The starting design was a 78-residue minibinder that lay against its target, RNA polymerase subunit sigma-24 from Actinomycetota, mainly through a helix and a strand.

Here is the target: MARRGGAGMDEEFADFMRQCARRLYRVAFLLTADPGRAEELTQDALARTYAAWRRVRRDDAYAYTRRVLVNLHTDWWRARRWREQLVSQVPERSGGADVAGTAADRHAMTRALQGLTRRERTVLVHRYYLDLTEQQTARELGISVGAVKSTTSRALAKLRISPDLGRDDAVGFVVTEGSA

And here is the starting binder: MSRRERLRISAAGIEAEAEAEDGKRVRARIRVGDVEFEFTTDLDAVYIKLLLLAVLVEEGLMTLEEAKEELREFLARQ

A model of the two together, with the target as the first chain:
């Protein structure tokens, strides 16, 4: 079996990045709903993983880095708790919803995601992209299971009435009254 | 007088229909390209999963084939 020295270790990490950077960025984008913040979060998680590379099991490298990424986002969320409360009280559309409203239709799902609060996006990503249970999500985020459930319900309510989802080529809910 | 909720997604090459009756989970059919999935699951969970995948496809971060595989794995765990 081939033994790797310092140059071999750098090649191993480069291979890891090639295999996993896109998957990590996807998580970061769903969490932040912002390309710039998603890039920063991904690069920071990768840099921290590189610094720990000698200690990281290769068959666990993606899960390790994803945990680093989520922890960085969670720390960012906790450090910005004061600002998060202020932002969640301000309508998401107060600043940008009226900009000509045109070519953005092909990104209707992204705008729907951006219409959620940071808390809502974080809970949905943990539950439905990372496939964590309600209890695991609650533990990871330091909130109650009830808060996970209520946050999910509020996010769904917003998504069902979002004007971005009512466009021609967007996702929509249709409720019909049928007869039995 | 049954009440039916219908989920319909037609975006980014994903077309899905799912129905729920009177709060019960009912059969859902999801078509991605020429492949169709049939399952029984929580309508809200399916909706959120499909929304997150559609975001990634819209942003060019995921191909339709990758989204199809992610959906297959999700449904296998239901």
């Amino acid at each position: 079996m081939a033994r790797r020295g310092g140059a071999g270790m750098d090649e191993e990490f480069a291979d890891f990045m090639r295999q996993c950077a896109r998957r990590l960025y996807r998580v970061a984008f769903l969490l932040t709903a912002d390309p710039g913040r998603a890039e920063e979060l991904t690069q920071d998680a990768l840099a921290r993983t590189y610094a720990a590379w000698r200690r990281v099991r290769r068959d666990d490298a993606y899960a390790y880095t994803r945990r680093v990424l989520v922890n960085l986002h969670t720390d960012w969320w906790r450090a910005r708790r004061w600002r998060e409360q202020l932002v969640s009280q301000v309508p998401e559309r107060s600043g940008g919803a009226d900009v000509a409203g045109t070519a953005a239709d092909r990104h209707a799902m992204t705008r729907a995601l951006q219409g959620l609060t940071r808390r809502e996006r974080t809970v949905l990503v943990h539950r439905y992209y990372l496939d964590l249970t309600e209890q695991q999500t609650a533990r990871e985020l330091g909130i109650s299971v009830g808060a996970v459930k209520s946050t999910t319900s509020r996010a769904l309510a917003k998504l069902r009435i979002s004007p971005d989802l009512g466009r021609d080529d967007a996702v929509g809910f249709v409720v019909t009254e049928g007869s039995a | 007088m049954s009440r039916r909720e219908r989920l319909r997604i037609s975006a980014a090459g994903i077309e899905a229909e799912a129905e729920a009756e009177d709060g019960k989970r009912v059969r859902a059919r999801i078509r991605v390209g020429d492949v169709e999935f049939e399952f029984t699951t929580d309508l809200d969970a399916v909706y959120i999963k499909l929304l997150l995948l559609a975001v990634l496809v819209e942003e060019g971060l995921m191909t339709l084939e990758e989204a199809k595989e992610e959906l297959r794995e999700f449904l296998a765990r239901q």

The binder's first helix covered a hydrophobic target surface that included Leu30, Met109, Tyr128 and Leu156. Its first strand paired with the target strand around Val174, while its second helix formed salt bridges with the target's Arg22, Arg26 and Asp131. All structures and outcomes here came from computation, with nothing measured at the bench. Every swap was in the binder, and the contact partners I name belong to the target.

Round one changed leucine 43 to valine, glutamate 58 to glutamine and leucine 61 to proline. Leu43 had touched Phe173, Glu58 had hydrogen-bonded to the backbone from Ala108 to Thr110, and Leu61 had rested on Tyr25 and Phe29. Predicted binding was unchanged. Gln58 lost those hydrogen bonds and Pro61 lost Phe29, which suggested that these contacts were dispensable. Ties were not carried forward, so the start remained the running best.

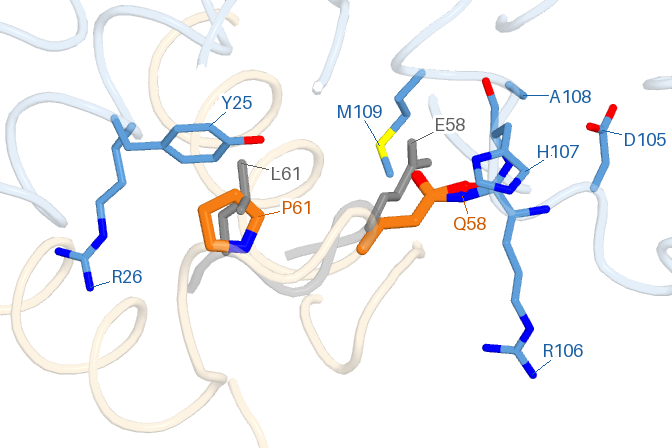
Glutamate 58 to glutamine and leucine 61 to proline, with old side chains gray, new ones orange, and target residues, including Tyr25 and Met109, blue. Throughout, dashed lines are the polar contacts of just the one model drawn; the discussion ignores those that don't recur across predictions.

Round two took serine 10 to asparagine, leucine 43 to valine and leucine 52 to phenylalanine. Ser10 had grazed Ala170, Leu43 had met Phe173, and Leu52 had sat against Leu30 and Tyr128. Predicted binding stayed about level. Phe52 reached further, adding Leu113, Leu124, Val125 and Tyr129, while Asn10 and Val43 held no lasting contact. Gains and losses may have cancelled.

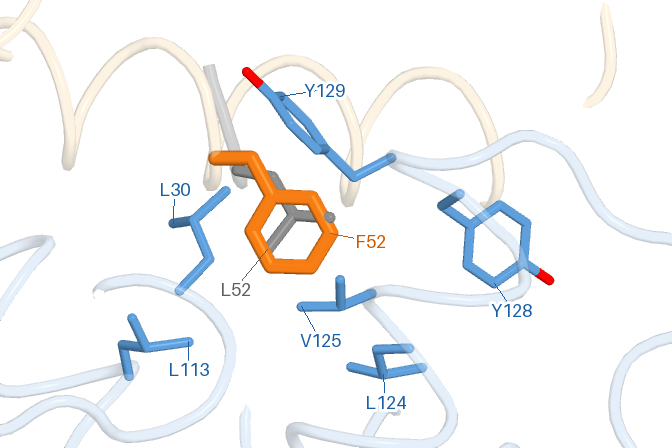
Leucine 52 to phenylalanine, among the target's Leu30, Leu124, Val125 and Tyr128.

Round three paired leucine 52 to phenylalanine with tyrosine 47 to alanine. Leu52 had touched Leu30 and Tyr128, and Tyr47 had lain against Leu156, Leu159 and Phe173. Again, predicted binding was unchanged. Phe52 spread as before, and Ala47 kept only Phe173. Either the tyrosine ring contributed little or the phenylalanine made up for it.

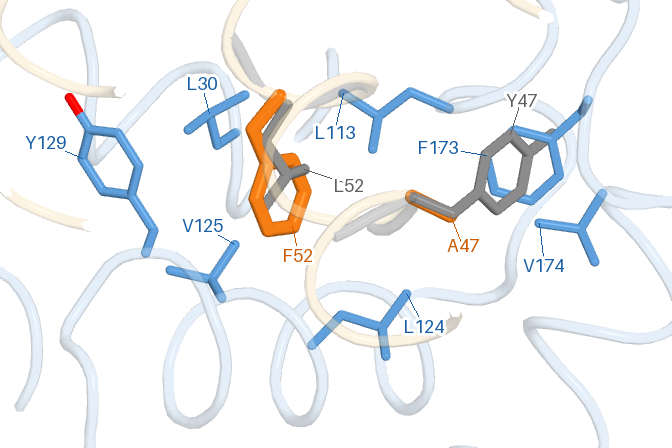
Leucine 52 to phenylalanine and tyrosine 47 to alanine, with the target's Leu30, Leu124 and Phe173.

In round four, the swaps were leucine 43 to valine, beside Phe173, and leucine 61 to methionine, beside Tyr25 and Phe29. They were expected neither to help nor to hurt. Both new side chains kept those partners, so one hydrophobic group apparently stood in for another.

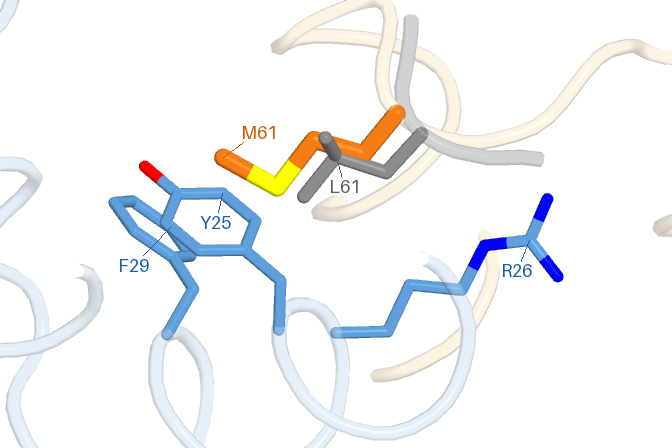
Leucine 61 to methionine, beside the target's Tyr25, Arg26 and Phe29.

Round five changed arginine 6 to tyrosine and leucine 53 to tyrosine. Arg6 had paired with the backbone of Val174, and Leu53 had only brushed Tyr129. Predicted binding held steady. The rings settled against Val174 and Tyr129 respectively, to no evident benefit. The strand pairing survived, probably because it used main-chain atoms.

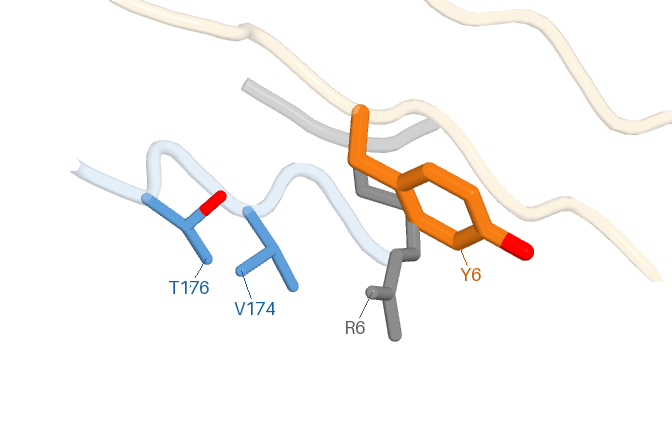
Arginine 6 to tyrosine, near the target's Val174 and Thr176.

Round six brought arginine 4 to tyrosine, alanine 45 to tyrosine and leucine 61 to glutamate. Arg4 had paired with Thr176, Ala45 had touched Tyr128, and Leu61 had covered Tyr25 and Phe29. Predicted binding was no stronger or weaker. The binder shifted and Tyr4 lost its hold, while Tyr45 stayed on Tyr128. Glu61 kept this loop position's backbone hydrogen bonds to Arg22 and Arg26, so its side chain seemed to matter little.

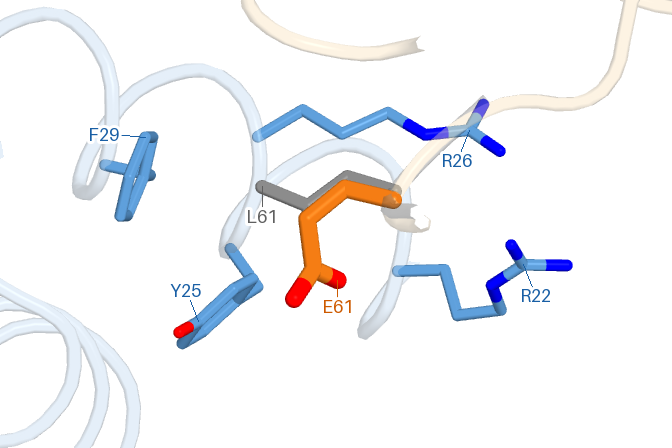
Leucine 61 to glutamate, with the target's Arg22, Tyr25, Arg26 and Phe29.

Round seven changed isoleucine 9 to phenylalanine, isoleucine 48 to methionine and leucine 61 to histidine. Ile9 had scarcely reached Val171, Ile48 had nestled among Leu124, Tyr128 and Leu156, and Leu61 had leaned on Tyr25 and Phe29. Predicted binding was stronger, and this became the running best. Phe9 lay against Met109 and Val171, Met48 added Leu159, and His61 kept both aromatic neighbours. The binder's Ser2 and Ser10 also gained backbone bonds to Gly178 and Ala170. Fuller hydrophobic packing and longer pairing plausibly helped, though no single swap could be credited.

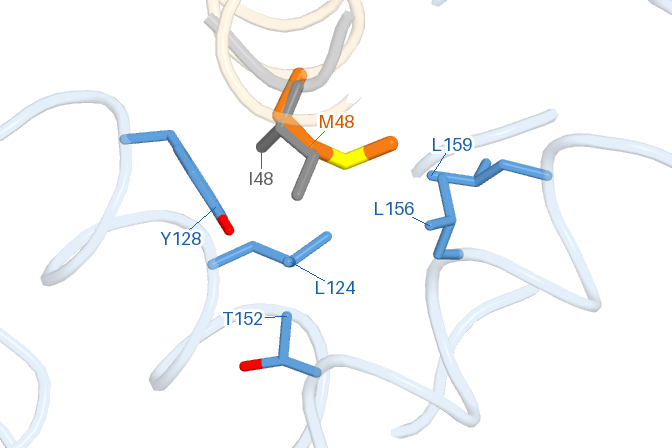
Isoleucine 48 to methionine, among the target's Leu124, Tyr128, Leu156 and Leu159.

Round eight tried arginine 6 to leucine, phenylalanine 9 to leucine and aspartate 44 to tyrosine. Arg6 had paired with Val174, Phe9 had touched Met109 and Val171, and Asp44 had formed a salt bridge with Arg160. Predicted binding was reduced, and the swaps were dropped. Both leucines made only glancing contact, Tyr44 traded the salt bridge for Phe173, and backbone bonds to Thr176 and Gly178 disappeared. The loosened strand, the missing charge pair or both could have been responsible.

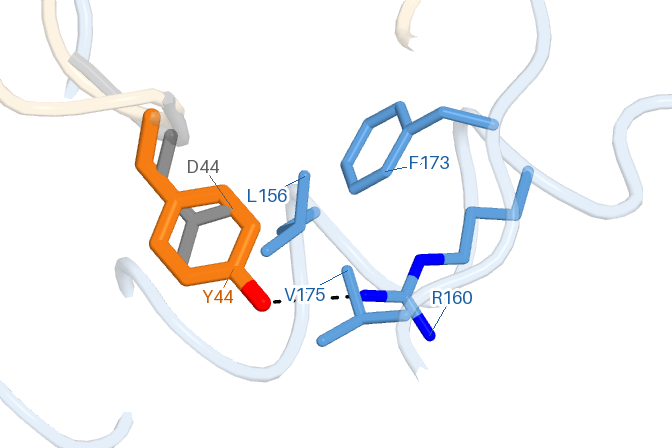
Aspartate 44 to tyrosine, near the target's Leu156, Arg160 and Phe173.

Round nine took leucine 7 to threonine, lysine 49 to proline and leucine 53 to phenylalanine. Leu7 had touched Phe173, Lys49 had bonded to Asp131 and the backbone of Tyr128 and Tyr129, and Leu53 had rested on Tyr129. Predicted binding was unchanged. The binder moved, with Thr7 now on Val174 and Val175 and Phe53 still on Tyr129. Pro49 lost the lysine's polar contacts, and proline usually strains a helix, but new hydrogen bonds from the binder's Arg6 and Asp44 may have compensated.

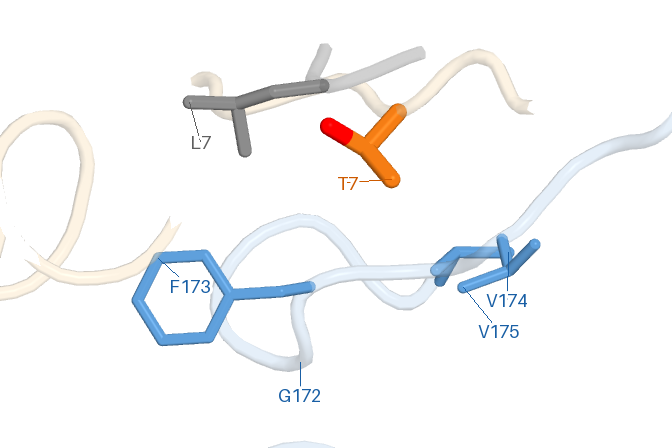
Leucine 7 to threonine, alongside the target's Phe173, Val174 and Val175.

Round ten changed arginine 3 to lysine and arginine 4 to lysine. Arg3 had skimmed Thr176 through Gly178, and Arg4 had paired with Thr176. Predicted binding was much the same. Lys3 remained peripheral and Lys4 kept the backbone bond, as one might expect of swaps that preserved charge and flexibility.

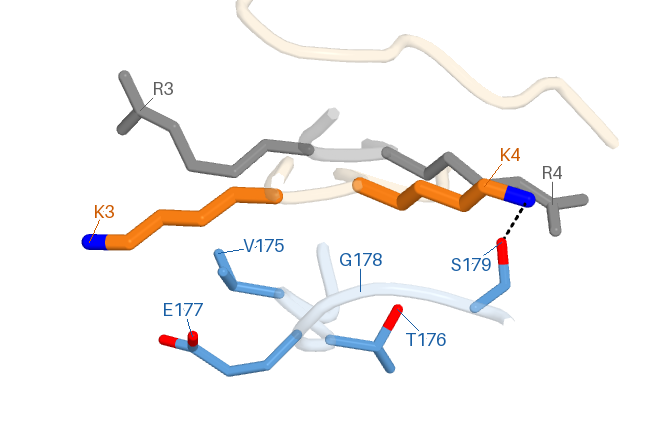
Arginine 3 to lysine and arginine 4 to lysine, near the target's Thr176, Glu177 and Gly178.

In round eleven came alanine 45 to lysine and alanine 54 to leucine. These alanines had touched Tyr128 and Met109 respectively. The pair was expected to hurt and was set aside. Both larger residues kept their partners, but the binder's Ser2 lost its bond to Gly178, and its Glu5 lost a salt bridge with Arg160. The local contacts did not explain the result. Since tyrosine had been tolerated at 45, the new charge there or crowding at 54 seemed possible causes.

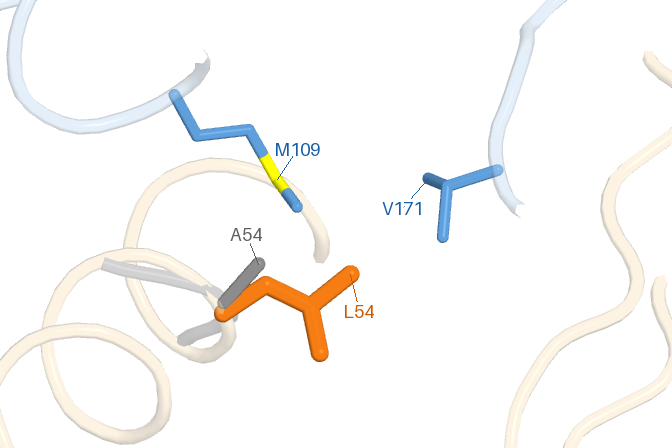
Alanine 54 to leucine, beside the target's Met109 and Val171.

Round twelve combined serine 10 to asparagine, leucine 52 to phenylalanine and valine 55 to isoleucine. Ser10 had paired with Ala170, Leu52 had touched Leu30, Leu113, Tyr128 and Tyr129, and Val55 had sat among Phe29, Leu30, Met109, Thr110 and Leu113. Predicted binding was improved, giving a new running best. Asn10 kept the backbone bond, Phe52 exchanged Leu113 for Leu124 and Val125, and Ile55 held Phe29, Met109 and Leu113. Phenylalanine had brought no net gain in rounds two and three, so any benefit probably depended on its company, perhaps Ile55 or Met48 on the same helix face.

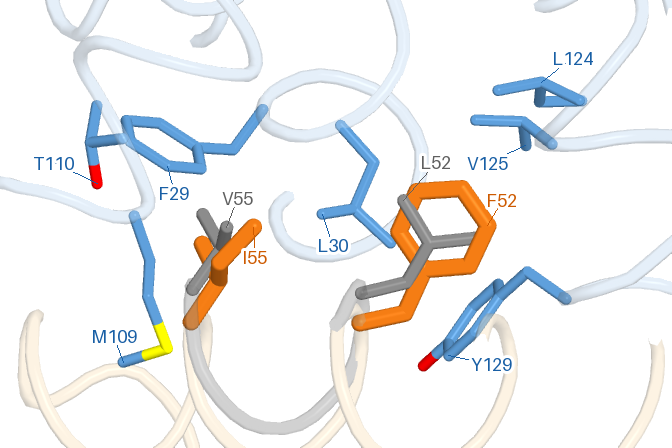
Leucine 52 to phenylalanine and valine 55 to isoleucine, with the target's Phe29, Met109, Leu124 and Val125.

Round thirteen changed phenylalanine 52 to leucine and isoleucine 55 to alanine, the residues that had just spanned the surface from Val125 to Phe29. Predicted binding was weaker, so the running best stood. Leu52 no longer reached Leu124 or Val125, and Ala55 hardly met the target. Together, the smaller side chains likely left this hydrophobic patch underfilled.

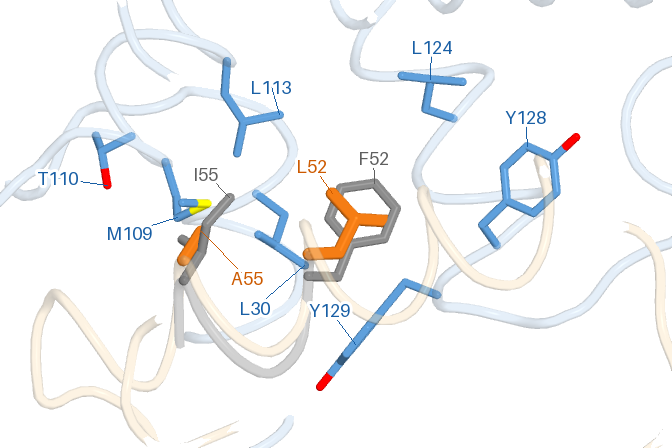
Phenylalanine 52 to leucine and isoleucine 55 to alanine, with the target's Leu30, Met109, Leu113 and Tyr128.

Round fourteen tried asparagine 10 to valine and isoleucine 55 to tryptophan. Asn10 had paired with Ala170, and Ile55 had touched Phe29, Met109 and Leu113. This left predicted binding unchanged. Val10 kept the pairing, while Trp55 gave up Met109, reached Leu30 and Ala33, and hydrogen-bonded to Thr110. The site apparently had room for extra bulk without rewarding it.

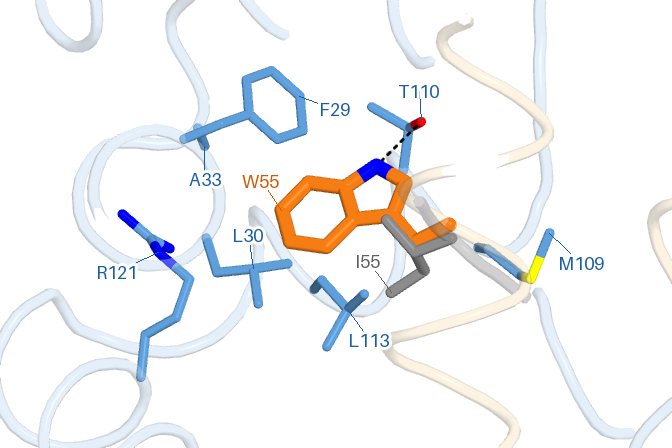
Isoleucine 55 to tryptophan, among the target's Phe29, Leu30, Ala33 and Thr110.

Round fifteen took phenylalanine 52 to leucine, leucine 56 to tyrosine and arginine 77 to histidine. Phe52 had reached Leu124 and Val125, Leu56 had lain on Arg26, Leu30 and Tyr129, and Arg77 had formed a salt bridge with Asp131. Predicted binding was far weaker, and none of this was kept. Leu52 lost that reach and His77 made no stable contact, while Tyr56 retained its partners and added a hydrogen bond to the backbone of Arg26. Lost packing and a lost salt bridge may have compounded, although the bulkier tyrosine could also have contributed.

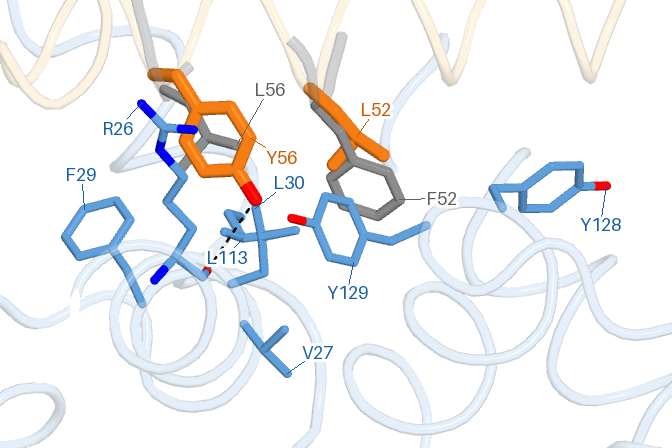
Phenylalanine 52 to leucine and leucine 56 to tyrosine, near the target's Arg26, Leu30 and Tyr129.

Round sixteen changed arginine 3 to proline and tyrosine 47 to alanine. Arg3 had lightly brushed Val175 through Gly178, and Tyr47 had touched Leu159 and Phe173. Predicted binding was stronger, and both swaps were kept. Pro3 stayed peripheral and Ala47 retained Phe173, but the strand changed register, so that the binder's Arg4, Arg6 and Arg8 now paired with Glu177, Val175 and Phe173. Removing the ring or stiffening the loop may have allowed a better alignment. The same alanine had been part of a tie in round three, so context probably mattered.

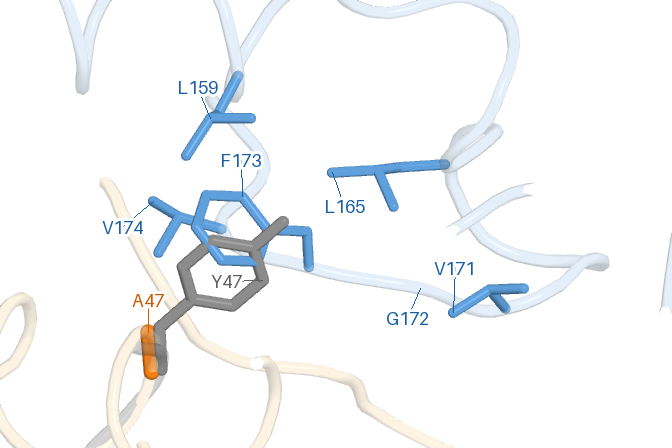
Tyrosine 47 to alanine, near the target's Leu159, Leu165 and Phe173.

That design was the best overall, with predicted binding far stronger than at the start. It carried Pro3, Phe9, Asn10, Ala47, Met48, Phe52, Ile55 and His61.

Its sequence was: MSPRERLRFNAAGIEAEAEAEDGKRVRARIRVGDVEFEFTTDLDAVAMKLLFLAILVEEGHMTLEEAKEELREFLARQ

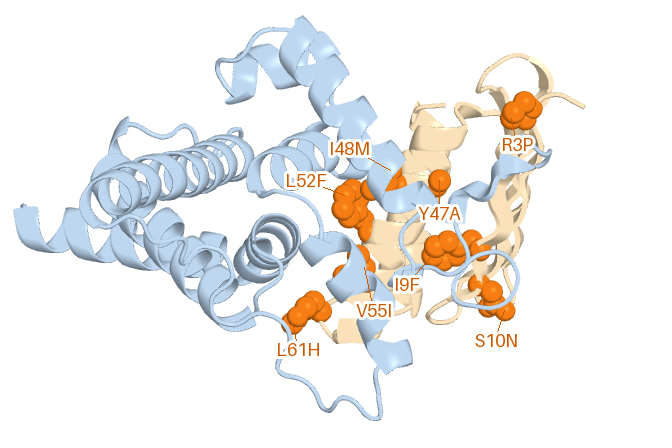
The whole final complex, with the target pale blue, the binder pale orange, and side chains that differ from the start as orange spheres.

So what did this target want from a binder? The predictions favored a well-filled hydrophobic helix face, with methionine at binder position 48 reaching Leu159, phenylalanine at 52 reaching Leu124 and Val125, and isoleucine at 55, where tryptophan was also tolerated. Around these, the best design had leucine at 56 and small alanines at 45, 47 and 54. The predictions also favored a well-paired binder strand, with phenylalanine at 9, and the retention of an acid at 44 facing Arg160 and an arginine at 77 facing Asp131. Binder positions 10 and 61 accepted varied side chains.

The things to avoid, each seen only in combination with other swaps, were shrinking 52 and 55, loosening the strand, giving up the salt bridges at 44 or 77, and putting lysine at 45 together with leucine at 54.